# Edits to a minibinder against a GYD domain-containing protein from Chloroflexota

Target sequence: MMATYLVLVKMTGGGAGVDSEPMKDAIAGGAPKSRKLIEQHGGKLIEIYLTMGQFDGAAIVEFPDDLSCTQAMLAWSEFGVHTETLRAYPEEEWGAIAAGI

Starting minibinder: SNKSDFDLKDSKALDRLASIMRRVAAALGISVASAEMREIFVSHVKDVFSLELAEQIYDEVLKRA

This is the structural model for those sequences.
Amino acid sequence: MMATYLVLVKMTGGGAGVDSEPMKDAIAGGAPKSRKLIEQHGGKLIEIYLTMGQFDGAAIVEFPDDLSCTQAMLAWSEFGVHTETLRAYPEEEWGAIAAGI
Amino acid sequence: SNKSDFDLKDSKALDRLASIMRRVAAALGISVASAEMREIFVSHVKDVFSLELAEQIYDEVLKRA
Repeated sequence: MMATYLVLVKMTGGGAGVDSEPMKDAIAGGAPKSRKLIEQHGGKLIEIYLTMGQFDGAAIVEFPDDLSCTQAMLAWSEFGVHTETLRAYPEEEWGAIAAGI
Repeated sequence: SNKSDFDLKDSKALDRLASIMRRVAAALGISVASAEMREIFVSHVKDVFSLELAEQIYDEVLKRA
């Protein structure tokens, strides 16, 4: 059974040169590398977006548990990104969440 | 709360995290014991396991790294 997470991505450093080169690389081939990393940790990439504003990307991912998600996100920092991860619940799960509160 | 718990005695999980931390540190050219590595580790782990627990996990993982 897989858990769902919303992951917000920032390129680290936030500086001029770093932002320019990582953005170009993200556009050119970032999704395949991200999918491979996530799959190596037992996860599944559901959707990924290039974003503008406070974050440079966003992804919907699934993992079998919180530990595997954490391991994958930590491993992702190897490539010069920072992630902010939110455990997320698809709408069909909201009834059970409300009942368990 | 909506944050997961973590078993600080789970040697396999701690060893796996230590292996990942060594790889990240090597790729970034920093020490596993550096403040920079600690910030990277804690900032990513706290999203799921809370800040206090993330700091405790880092301390345990560092002993293995």

All structures and binding effects described here are computed and would need confirmation by experiment.

## 1. Binder position 20

Changing isoleucine 20 to tyrosine gives a design predicted to bind far worse than the parent (the best design so far, here the starting sequence). Ile20, in the binder's first helix, rests against target Gln71, Leu74 and Ala75. With tyrosine, no reliable binding arrangement emerges, perhaps because the ring is too bulky.

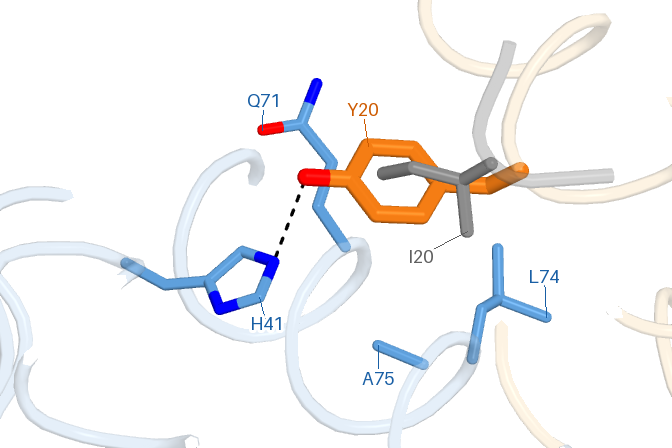
Isoleucine 20 (gray) to tyrosine (orange), with target His41, Gln71, Leu74 and Ala75 in blue. Each close-up shows one of several predicted models, with close polar atoms joined by dashes; the discussion ignores those that don't recur across predictions.

## 2. Binder position 44

Editing histidine 44 to serine leaves the modelled interface about as good as before. From the second helix, His44 contacts target strand residues His82 and Thr83, hydrogen bonding to the latter. Ser44 instead touches target Leu74, while binder Val24 gains target Ser77, which may offset the loss. The parent is kept.

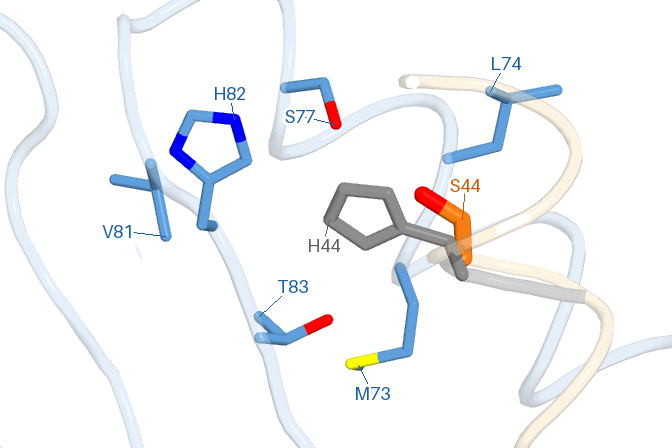
Histidine 44 to serine, with target Leu74, His82 and Thr83.

## 3. Binder position 24

With valine 24 changed to leucine, the design is predicted to bind more weakly. Either residue contacts target Glu78 from the first helix, but binder Leu17 loses target Gln71 and binder Phe49 loses target Leu67. Although binder His44 gains target Leu74, the longer side chain may unseat the helix.

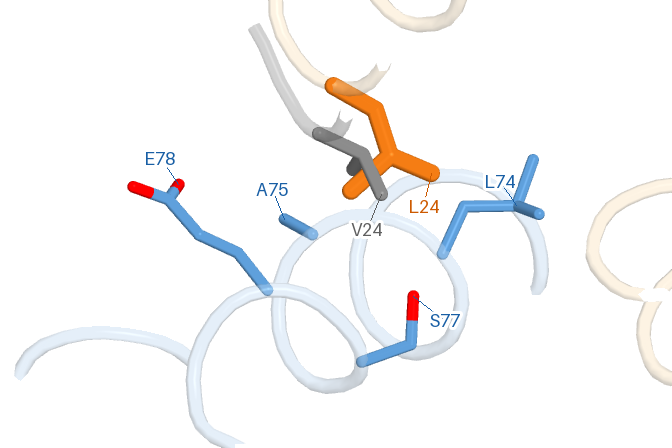
Valine 24 to leucine, with target Leu74 and Glu78.

## 4. Binder position 24

The modelled interface deteriorates on changing valine 24 to isoleucine. Ile24 keeps target Glu78 and adds target Leu74, as do binder His44 and Val45 for the latter residue. These gains do not explain the decline, though both substitutions suggest little room beyond valine.

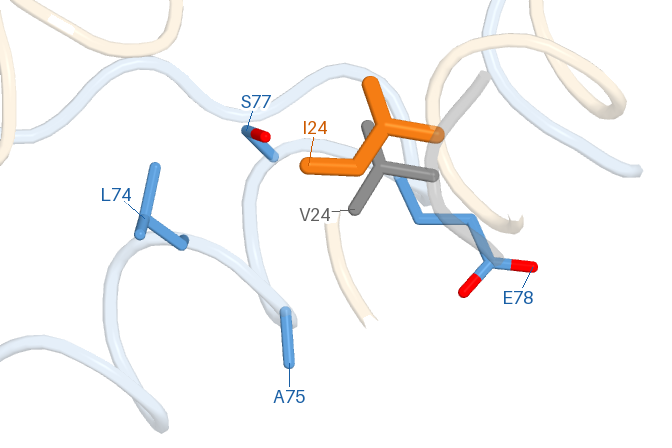
Valine 24 to isoleucine, with target Leu74 and Glu78.

## 5. Binder position 47

Editing aspartate 47 to threonine makes predicted binding much worse. Asp47, in the second helix, lies against target strand residues Glu84 and Thr85 and hydrogen bonds to the Thr85 backbone. The threonine design has no dependable placement on the target, suggesting that this bond anchors the binder.

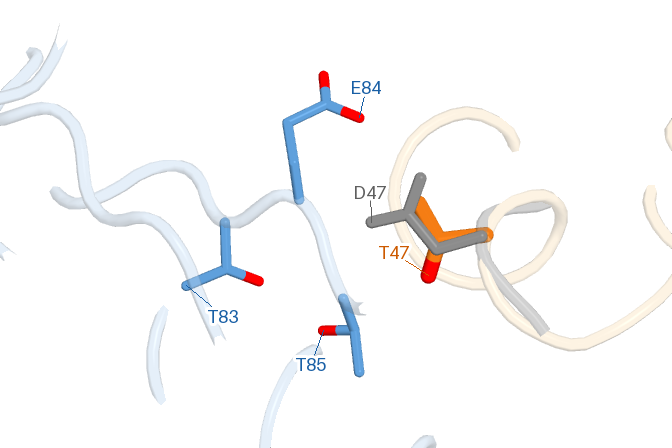
Aspartate 47 to threonine, with target Glu84 and Thr85.

## 6. Binder positions 23 and 49

Arginine 23 to serine and phenylalanine 49 to tyrosine together improve the modelled interface. In the first helix, Arg23 only grazes target Glu78, whereas Ser23 hydrogen bonds to it. Loop residue Phe49 contacts target Asp66, Leu67 and Thr70; Tyr49 keeps Asp66 and Thr70 and hydrogen bonds to the Leu67 backbone. Either new hydroxyl could be responsible, and both edits enter the parent.

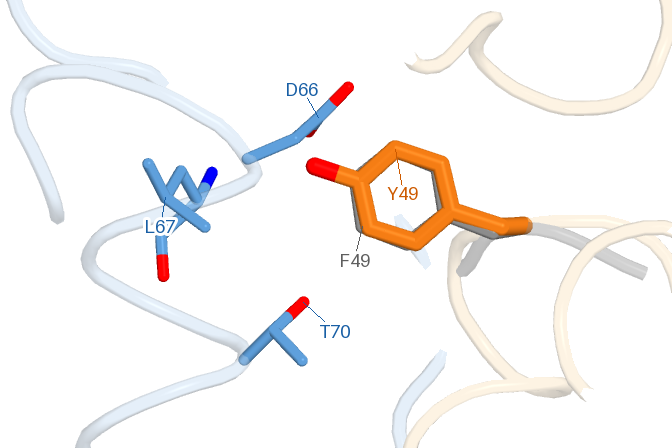
Phenylalanine 49 to tyrosine, with target Asp66, Leu67 and Thr70.

## 7. Binder position 13

A design changing alanine 13 to tyrosine is predicted to bind far more weakly. Both residues contact target Leu67 from the first helix, so the contacts leave the drop unexplained. The large ring may crowd this spot.

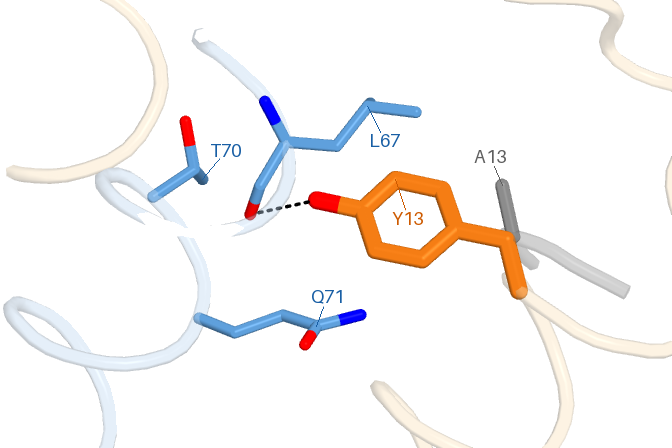
Alanine 13 to tyrosine, with target Leu67, Thr70 and Gln71.

## 8. Binder position 48

Changing valine 48 to phenylalanine yields a design predicted to bind more tightly. Val48, at the end of the second helix, contacts only target Asp66. Phe48 also reaches target Tyr5, Cys69, Thr70, Met73 and Thr85, apparently filling a partly hydrophobic space between helix and strands. This design becomes the parent.

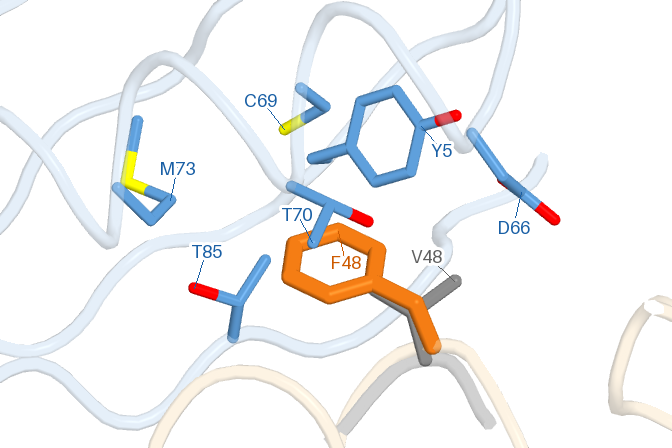
Valine 48 to phenylalanine, with target Tyr5, Asp66, Cys69, Thr70, Met73 and Thr85.

## 9. Binder position 20

After editing isoleucine 20 to phenylalanine, the modelled interface deteriorates sharply. Phe20 keeps target Gln71 and Ala75 but trades Leu74 for His41. Binder Leu17 gains target Leu67, while binder Tyr49 loses target Thr70. Since phenylalanine lacks tyrosine's hydroxyl, the ring itself is probably the obstacle.

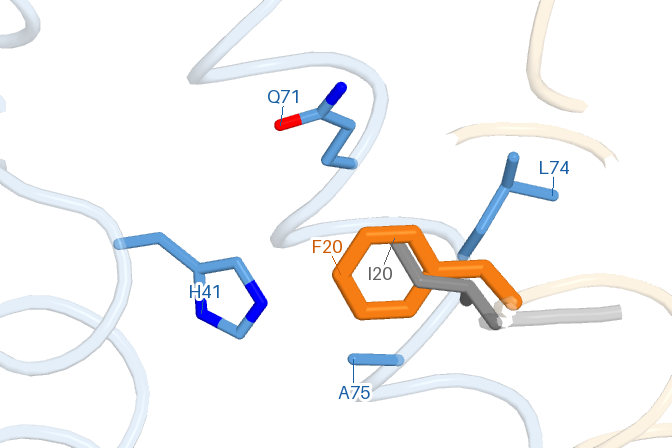
Isoleucine 20 to phenylalanine, with target His41, Gln71, Leu74 and Ala75.

## 10. Binder position 41

The design with phenylalanine 41 changed to proline is predicted to bind much worse. Phe41 lies against target Leu74, and with proline the complex cannot be modelled with confidence. Proline removes the hydrophobic ring and may also distort the second helix.

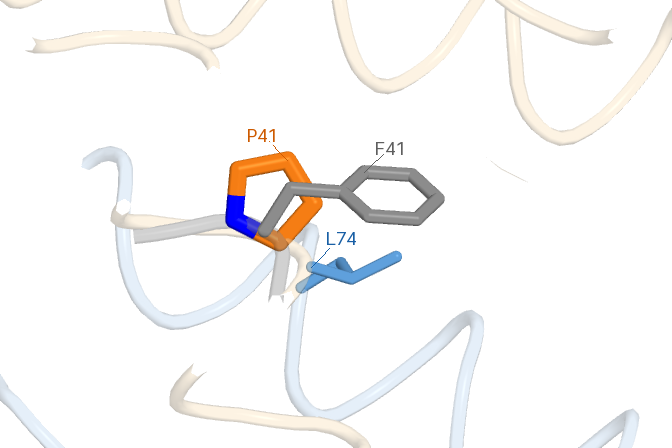
Phenylalanine 41 to proline, with target Leu74.

## 11. Binder position 13

Editing alanine 13 to valine leaves predicted binding essentially unchanged. Valine touches target Leu67 as alanine does, so modest growth appears tolerated without benefit. The parent retains alanine.

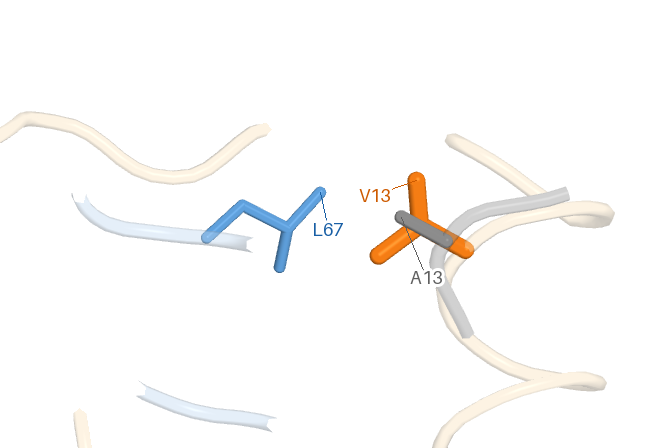
Alanine 13 to valine, with target Leu67.

## 12. Binder position 28

With leucine 28 changed to tyrosine, the design is predicted to bind better. Leu28, late in the first helix, scarcely reaches target Gly14, Gly15 and Glu78. Tyr28 settles against them and hydrogen bonds to the target Ser77 backbone, while binder Ala27 gains Gly15. The target's glycine loop likely leaves room for a flat ring. The edit is carried forward.

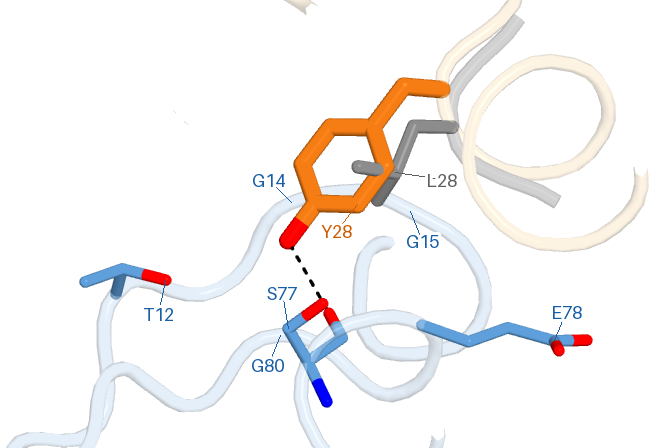
Leucine 28 to tyrosine, with target Gly14, Gly15, Ser77 and Glu78.

## 13. Binder positions 43 and 47

Combining serine 43 to threonine with aspartate 47 to proline weakens predicted binding. In the second helix, Thr43 firms up a marginal contact with target His82, but Pro47 only brushes target Thr85, without the hydrogen bond. Binder Phe48 loses target Thr70 and Met73 while gaining Leu86. The lost anchor is a plausible cause, though neither edit is tested alone.

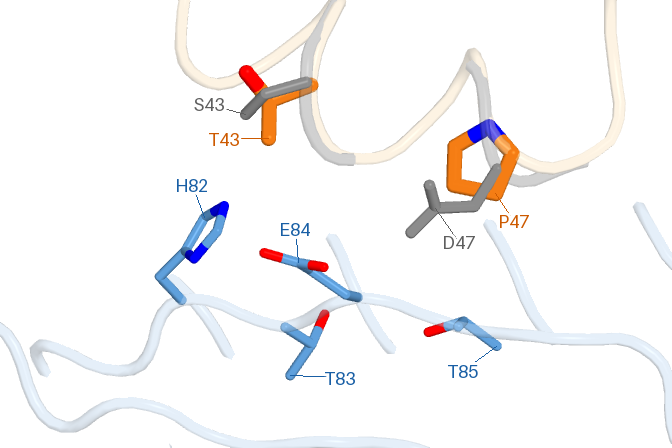
Serine 43 to threonine and aspartate 47 to proline, with target His82, Glu84 and Thr85.

## 14. Binder positions 47 and 49

Changing aspartate 47 to glutamate and tyrosine 49 to histidine produces a large deterioration in the modelled interface. Glu47 loses the backbone bond and hardly meets target Glu84 and Thr85, suggesting that charge alone is insufficient. Target Thr70, by now the only firm contact of Tyr49, is barely reached by His49. Either loss may contribute.

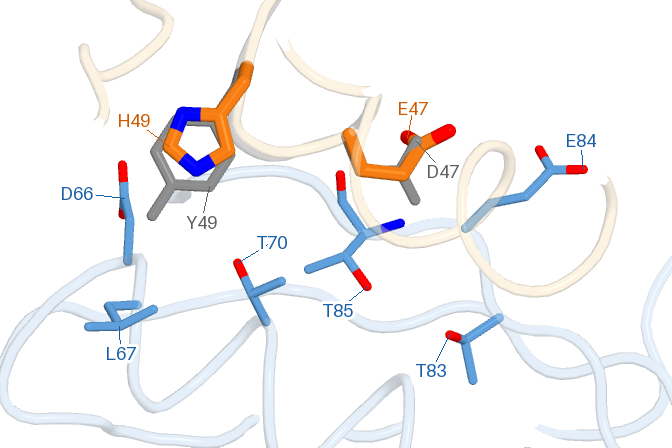
Aspartate 47 to glutamate and tyrosine 49 to histidine, with target Thr70, Glu84 and Thr85.

## 15. Binder positions 13 and 20

Alanine 13 to histidine, paired with isoleucine 20 to tyrosine, gives a design predicted to bind worse. His13 still touches target Leu67. Tyr20 retains the isoleucine's contacts and hydrogen bonds to target His41, but binder Leu17 shifts from target Gln71 to Leu67 and binder Tyr49 loses target Thr70. A ring at 20 may again displace the binder, although His13 could share responsibility.

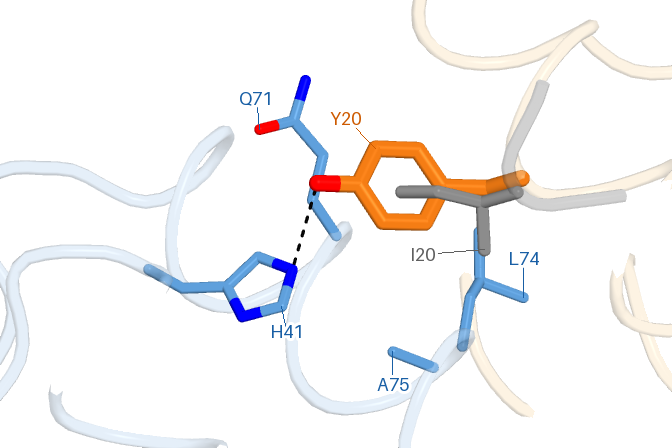
Isoleucine 20 to tyrosine, with target His41, Gln71, Leu74 and Ala75.

## 16. Binder position 49

Editing tyrosine 49 to isoleucine makes predicted binding far weaker. Ile49 contacts target Asp66 instead of Thr70, and binder Asp47 loses target Glu84 and Thr85, including its hydrogen bond. New contacts from binder Met21, Val24 and Phe41 evidently do not compensate. The ring at 49 may help hold the nearby anchor in place.

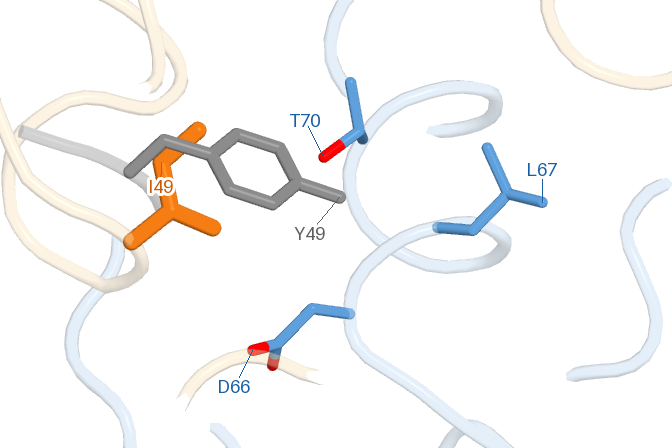
Tyrosine 49 to isoleucine, with target Asp66, Leu67 and Thr70.

## What the predictions favor

Design 12 is the best overall, carrying Ser23, Tyr28, Phe48 and Tyr49. It has a confidently modelled interface and is predicted to bind far better than the starting design.

Final sequence: SNKSDFDLKDSKALDRLASIMRSVAAAYGISVASAEMREIFVSHVKDFYSLELAEQIYDEVLKRA

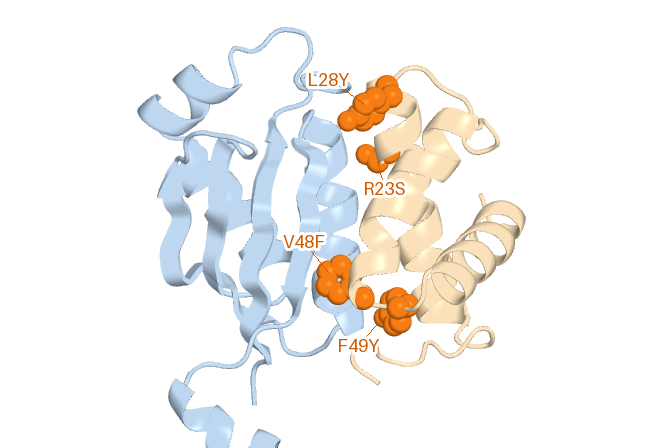
The final complex, with the target pale blue, the binder pale orange and side chains that differ from the start as orange spheres.

The predictions favor compact aliphatic side chains along the binder's first helix: alanine or valine at 13 against target Leu67, isoleucine at 20 against Gln71, Leu74 and Ala75, and valine at 24 against Glu78. Aromatic rings suit other sites, with Tyr28 on the target's glycine loop, Phe41 on Leu74, Phe48 between helix and strands, and Tyr49 on Thr70.

Among polar residues, Asp47 appears important for its bond to the target Thr85 backbone, whereas His44 is replaceable by serine. Ser23 bonds to target Glu78, but its benefit is seen only alongside Tyr49.

The predictions argue against rings at binder positions 13 and 20, enlarging Val24, proline in the second helix, replacing Asp47, and removing the ring at 49. Added contacts are a poor guide when they come at the expense of existing ones.